Designing a minibinder against a tail assembly chaperone

The target was a tail assembly chaperone, with this sequence: MSKYMEIEVNGEIYKLVAGFGFLHEVNKKLAVDVKSAGTKKEIGLKYMVASIIDGDIDALVDCIFYMNSGQTPRLKKQQIESYLEDVEDIDKVFEDVINFLSHANVCRKEVMQLMSVQEAETK

The starting binder was: GPETPAERRRREFRAEQEAHRQVAEAKFQAVLELLQAGGVSVVEAIGRVFAAFRAEIERLRRELA

Predicted starting complex, target first:
Amino acid sequence: MSKYMEIEVNGEIYKLVAGFGFLHEVNKKLAVDVKSAGTKKEIGLKYMVASIIDGDIDALVDCIFYMNSGQTPRLKKQQIESYLEDVEDIDKVFEDVINFLSHANVCRKEVMQLMSVQEAETK
Amino acid sequence: GPETPAERRRREFRAEQEAHRQVAEAKFQAVLELLQAGGVSVVEAIGRVFAAFRAEIERLRRELA
């Protein structure tokens, strides 16, 4: 299993890593204070993954952007958005990202749990 | 000058994305409401809300087809 995946945007190769830096960025973006539940839940990763499985393009953009955080060269969100607007098979991009996340140590359990729950709910 | 086919595709893509963002916002608020009510996990709340919205969207697509 590769520690990173690559994406080609306008002829240039960018590295995507699903590590602790990625996890930190995701949870910081979607930090939610759920007072009635009596705890501050880490819903950021779970919500982003569920959204990607459900085909949310903005969630996919954010995911790619945060996985590229700390890598060289750097992607801007606008580059990712333009790329997804024009890519021939956006479904393949979703599939590749989900597959990569499903094998990353920091998030594979969450990804598998969400895939299982969302499959059960659609039946 | 007149809009090119590529410009039209991008405009239509962005309009579709704006509609999806409104649905996504409603889904997020519904998940928060379930979590604030208590008695369910994050994964359970997401599963229930996303399934409900997917079922409603699929129903509407069938009615419009």
């Amino acid at each position: 299993m590769s520690k990173y995946m690559e994406i080609e945007v306008n002829g240039e190769i960018y590295k995507l890593v699903a590590g602790f830096g990625f996890l930190h960025e995701v949870n910081k973006k979607l930090a939610v204070d759920v007072k009635s539940a009596g705890t501050k839940k880490e819903i950021g990763l779970k919500y982003m993954v569920a959204s990607i499985i459900d085909g949310d393009i903005d969630a996919l953009v954010d995911c790619i952007f945060y996985m590229n955080s700390g890598q060289t060269p750097r992607l801007k969100k606008q580059q990712i958005e333009s790329y997804l607007e024009d890519v021939e098979d956006i479904d393949k991009v979703f599939e590749d990202v989900i597959n990569f996340l499903s094998h990353a140590n920091v998030c594979r359990k969450e990804v598998m749990q969400l895939m299982s729950v969302q499959e059960a709910e659609t039946k | 000058g007149p809009e090119t086919p590529a410009e039209r595709r991008r405009r239509e893509f962005r309009a579709e994305q704006e509609a999806h963002r409104q649905v996504a916002e409603a889904k997020f608020q519904a998940v928060l409401e379930l979590l604030q009510a208590g008695g369910v996990s994050v994964v359970e709340a997401i599963g229930r809300v996303f399934a409900a919205f997917r079922a409603e969207i699929e129903r509407l697509r069938r009615e419009l087809a």

All structures and outcomes here were computed, and none was checked by experiment.

The first design changed F to D at position 13 and V to M at position 31, both in the binder's first helix. F13 had rested against target I57 and E85, and V31 against target Y47. The modelled interaction got much weaker. M31 still met target Y47, but D13 had no stable partner, and binder R10 lost its salt bridge to target D86. A carboxylate probably suited this nonpolar and acidic patch poorly, although the two mutations were not tested separately.

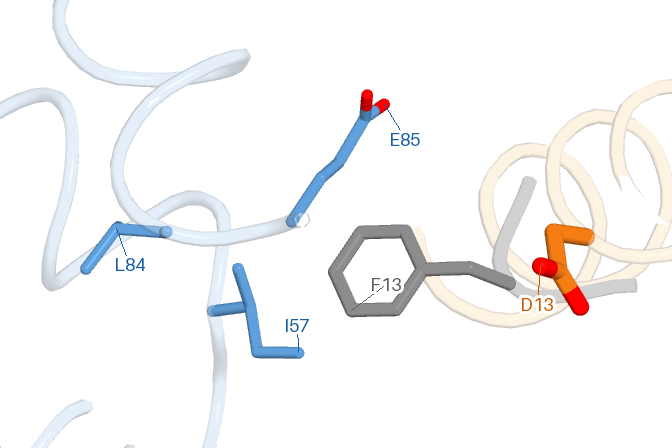
F to D at binder position 13, with the old side chain in gray, the new one in orange, and target I57, L84 and E85 in blue. These views use one predicted model apiece and draw its polar contacts as dashes; the text follows the consensus of the predictions, so the two can differ.

Again from the starting binder, K became R at position 27 in the first helix, where the lysine had formed a salt bridge with target D54. The mutation was predicted to be neutral and was not kept. R27 paired with target D56 instead, apparently trading one acidic partner for a comparable one.

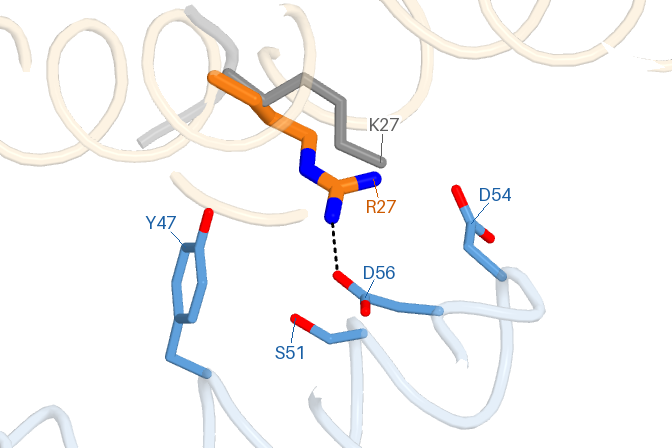
K to R at binder position 27, near target Y47, S51, D54 and D56.

The next design combined F to L at position 28 with G to K at position 47, in the second helix. F28 had lain against target I43 and Y47, while G47 only grazed target V117 and E121. This design came out level with the baseline in the prediction. L28 lost target I43 but retained both the packing and a backbone hydrogen bond with target Y47, and K47 reached target V117. The aromatic ring at position 28 seemed dispensable.

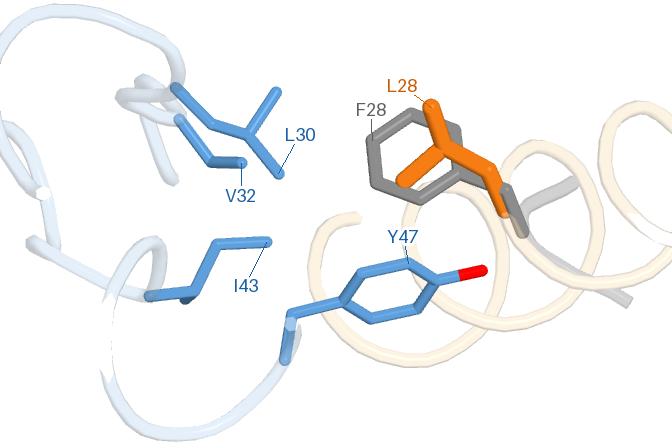
F to L at binder position 28, with target L30, V32, I43 and Y47.

Still on the starting binder, F to E at position 28 was paired with Q to N at position 36. F28 had contacted target I43 and Y47, and the backbone of Q36 had hydrogen-bonded to target S36. The pair was predicted to strengthen binding and became the baseline. E28 lay against target L30 and Y47 and preserved the backbone bond to the latter, while N36 only skimmed target residues 32 to 35. Farther away, binder R10 and Q17 gained hydrogen bonds to the target backbone, and binder R14 and K27 lost their salt bridges. The gain may have reflected a resettling of the first helix, and neither mutation could be credited alone.

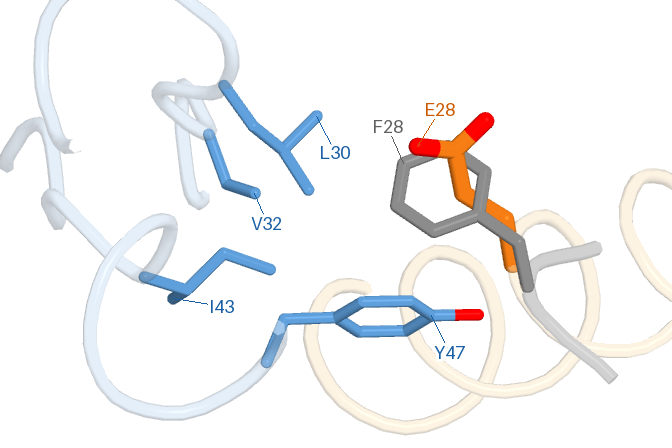
F to E at binder position 28, with target L30, V32, I43 and Y47.

On this baseline, E became Y at position 28 and F became V at position 50. E28 had touched target L30 and Y47, and F50, in the second helix, had covered target Y47, A50 and S51. The design fell far behind in the prediction. The binder shifted on the target, with Y28 contacting target D33 and Y47, and V50 meeting target Q118 instead of the old patch. Valine was plausibly too short to fill the phenylalanine's place, though the tyrosine could also have driven the shift.

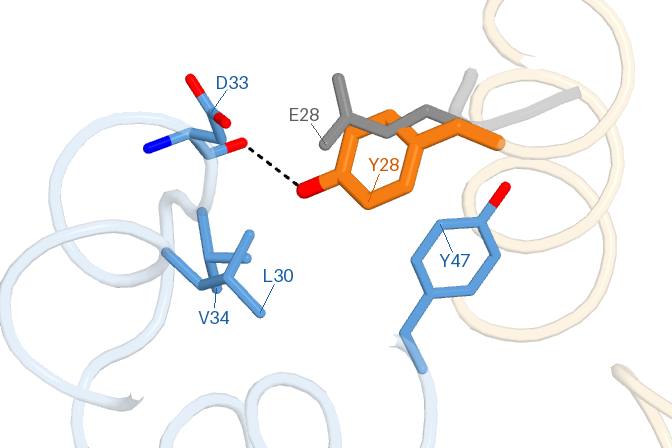
E to Y at binder position 28, beside target L30, D33, V34 and Y47.

Another design changed R to K at both positions 10 and 54. R10, in the first helix, had hydrogen-bonded to the backbone of target E85, and R54, in the second, had formed a salt bridge with target D54. Predicted binding was essentially unchanged, so the baseline stood. K10 made a salt bridge with target D86, whereas K54 merely brushed target T122. Either the lost bridge at position 54 mattered little or the two changes offset each other.

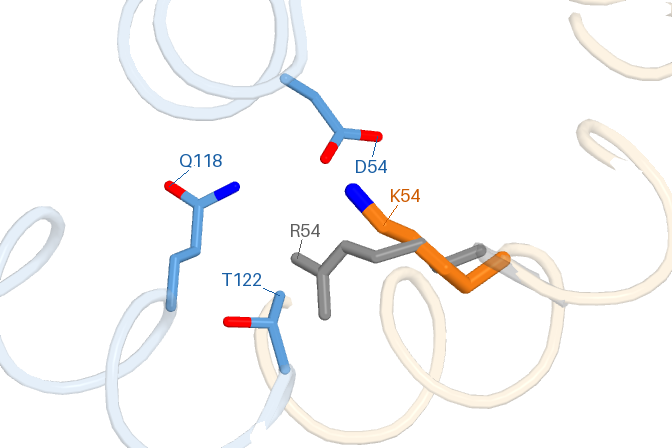
R to K at binder position 54, with target D54, Q118 and T122.

R to A at position 9 was then combined with R to W at position 10. R9 had made only glancing contact with target E88, while R10 had bonded to the backbone of target E85. The combination was predicted to be strongly deleterious. Neither new residue held a steady contact, and binder F13 came away from target I57 and I90. Removing positive charge beside an acidic stretch of the target probably loosened this end of the helix.

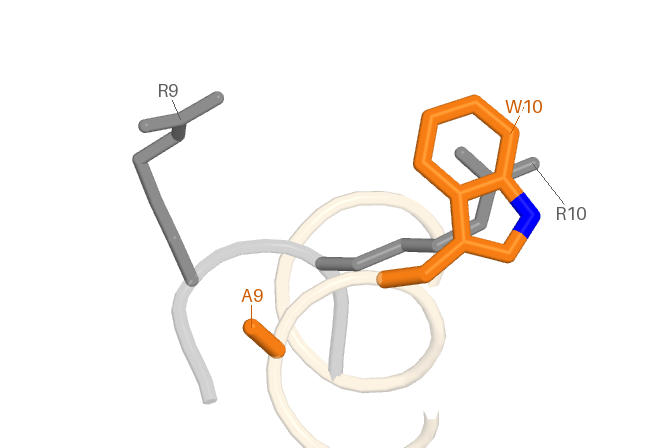
R to A at binder position 9 and R to W at position 10, with the old binder overlaid on the new pose.

In the next design, E became T at position 16, a first-helix site that had scarcely reached target D54. The modelled interaction got stronger, and this design became the baseline. T16 settled against target I57. Binder F13 added contacts with target L84 and E85, and binder R9 with target E88, although binder R10 and Q17 lost their hydrogen bonds to the target backbone. Threonine likely helped by offering a methyl group to the isoleucine and by removing a negative charge near the target's aspartates.

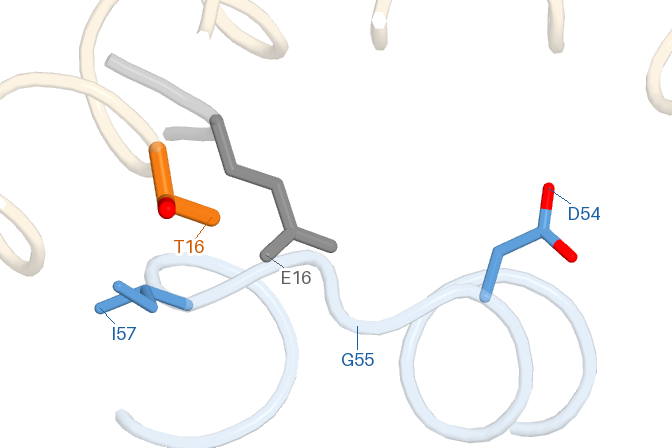
E to T at binder position 16, near target D54, G55 and I57.

R to K at position 10 was next tried alone. In the new baseline, R10 lay against target E85 and formed a salt bridge with target D86. The two designs were about equal by the score, and arginine stayed. K10 reproduced both interactions, suggesting that either long, positively charged side chain could serve.

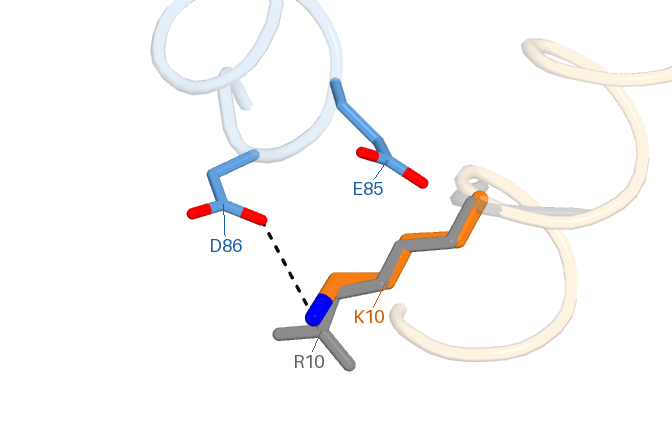
R to K at binder position 10, beside target E85 and D86.

K to L at position 27 replaced a lysine that now made only marginal contact with target Y47. The prediction hardly moved. L27 packed against that tyrosine, while binder R21 lost its packing with target D58. Since arginine had also been tolerated earlier, position 27 appeared to contribute little.

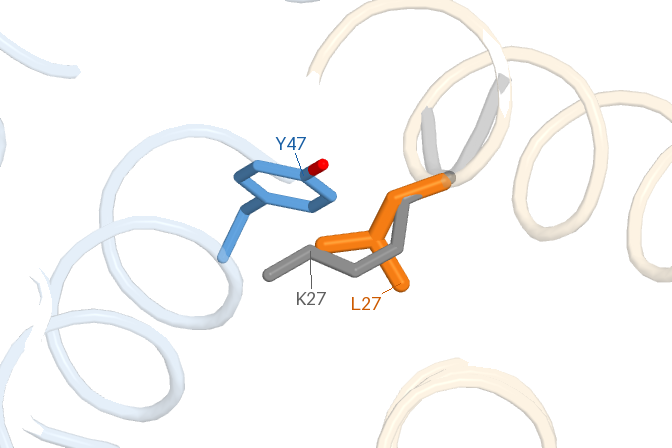
K to L at binder position 27, next to target Y47.

F to Q at position 50 removed the ring that covered target Y47, A50 and S51. The mutation was predicted to be neutral and was not carried forward. Q50 packed against target A50 and D54 and hydrogen-bonded to target Q118 and the backbone of target A50. Binder R54 also gained a bond to target Q118, but binder E28 and V31 lost their contacts with target Y47. New polar interactions seemed to compensate for the losses, with glutamine staying on a patch that valine had left.

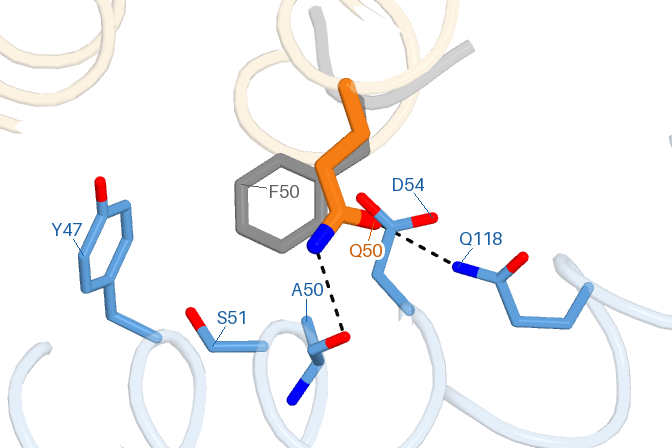
F to Q at binder position 50, among target Y47, A50, S51, D54 and Q118.

The following design changed E to K at position 28 and N back to Q at position 36. E28 had touched target L30 and bonded through its backbone to target Y47, while N36 had no persistent partner. The modelled interaction stayed about as strong as the baseline's. K28 preserved both contacts, and Q36 hydrogen-bonded to the backbone of target D33. Tolerance of the charge reversal suggested that position 28 did not specifically need an acid.

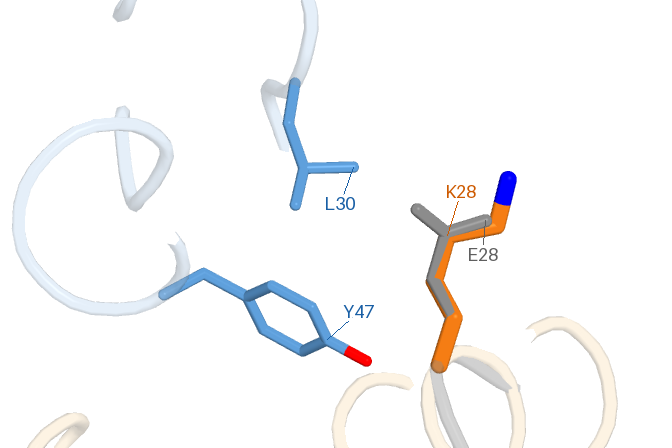
E to K at binder position 28, with target L30 and Y47.

H to Q at position 20 came together with G to Y at position 47. H20, in the first helix, had rested on the target loop at G55 and D56, and G47 had lightly touched target V117 and E121. The design came out neither ahead nor behind in the prediction. Q20 stayed against target D56 and hydrogen-bonded to the backbone of target G55 and I57. The new tyrosine covered target V117 and E121 and bonded to the latter. These added contacts did not explain the flat result.

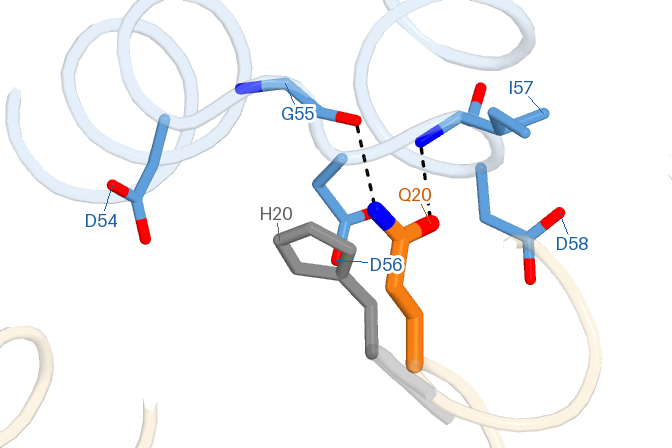
H to Q at binder position 20, along target D54, G55, D56, I57 and D58.

From the same baseline, L became F at position 35 and G became K at position 47. L35, in the first helix, had packed against target I43, while G47 sat at the edge of contact with target V117 and E121. Together the mutations had little effect on predicted binding. F35 met target K41 and K47 met target V117, but binder V43 lost target L114 and V117. The larger side chains apparently just redistributed the packing.

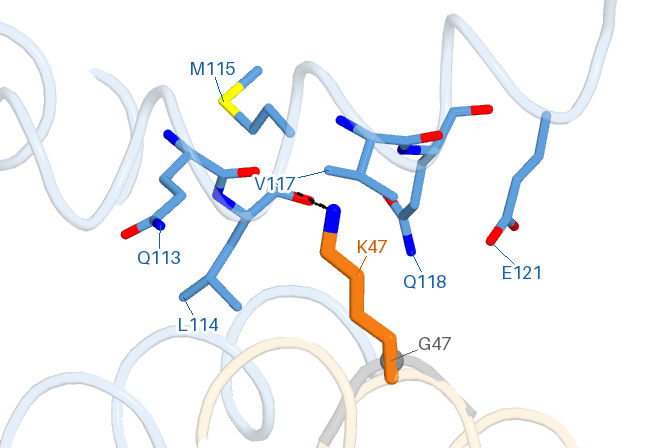
G to K at binder position 47, facing target Q113, L114, V117, Q118 and E121.

R to Y at position 10 replaced the arginine that lay on target E85 and paired with target D86. This design was inferior by the score and was set aside. Y10 only brushed target E85, and the salt bridge was gone. Binder R9 lost target E88, and binder F13 lost target L84 and E85, although binder Q17 regained bonds to the target backbone. Alongside the lysine and tryptophan designs, this suggested that positive charge at position 10 helped seat the neighboring residues.

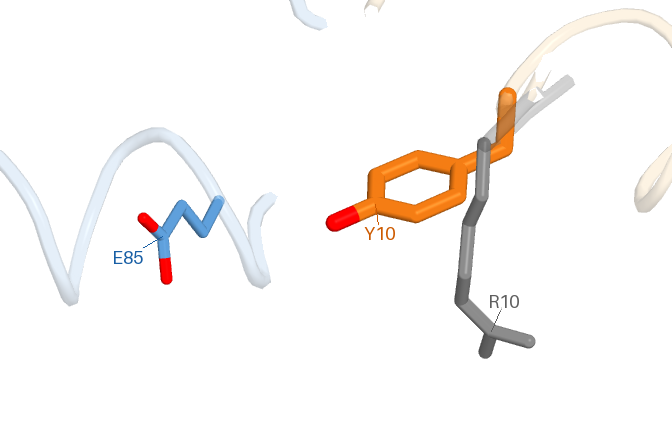
R to Y at binder position 10, near target E85, with the old binder overlaid on the new pose.

Q to K at position 17 was paired with G to Y at position 47. Q17, in the first helix, had touched target I57 and hydrogen-bonded to target D58 and E81, while G47 had hardly engaged target V117 and E121. The pair was predicted to be neutral, leaving the baseline in place. K17 formed salt bridges with target D58 and E81, and the tyrosine again met target V117 and E121. However, binder R21 lost its own bridges to target D58 and E81, so the lysine probably just took over its neighbor's partners.

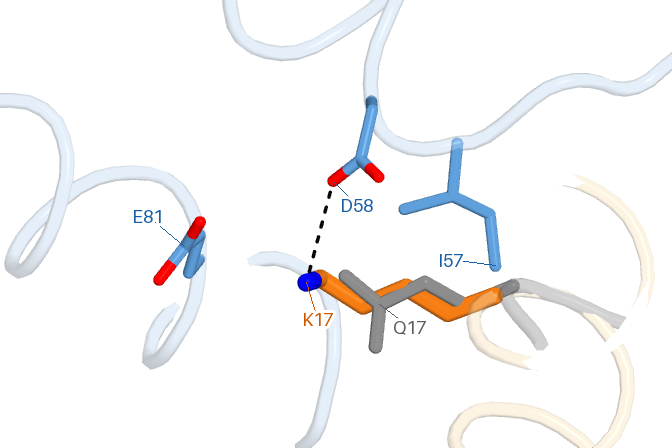
Q to K at binder position 17, with target I57, D58 and E81.

The best design overall carried E to T at position 16, F to E at position 28 and Q to N at position 36. It came out far ahead of the start in the prediction, with a confidently modelled interface. Its sequence was: GPETPAERRRREFRATQEAHRQVAEAKEQAVLELLNAGGVSVVEAIGRVFAAFRAEIERLRRELA

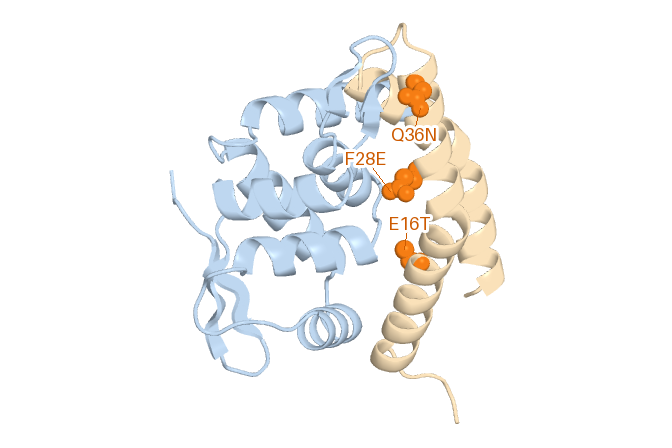
The final complex, with the target in pale blue, the binder in pale orange, and the side chains that differ from the start as orange spheres.

The predictions favored a first helix that matched the target's acidic surface while covering the nonpolar residues within it. That meant R or K at binder position 10 opposite target E85 and D86, phenylalanine at position 13 against target I57, L84 and I90, and a small, uncharged threonine at position 16 beside target I57. Binder R14, Q17 and R21 supplied polar partners for target E85, D58 and E81. Binder V31, L35, V42, V43 and I46 provided nonpolar packing around target I43, K46, Y47 and L114, though none was mutated alone. Binder position 50 accepted either phenylalanine or a hydrogen-bonding glutamine, and positions 27, 28 and 47 tolerated varied side chains.

The predictions disfavored an aromatic residue at binder position 10. Aspartate at position 13, valine at position 50 and tyrosine at position 28 also looked risky, although each appeared only in a double mutation. Extra bulk at position 47, or a new charge competing for acids that already had a partner, brought no predicted gain.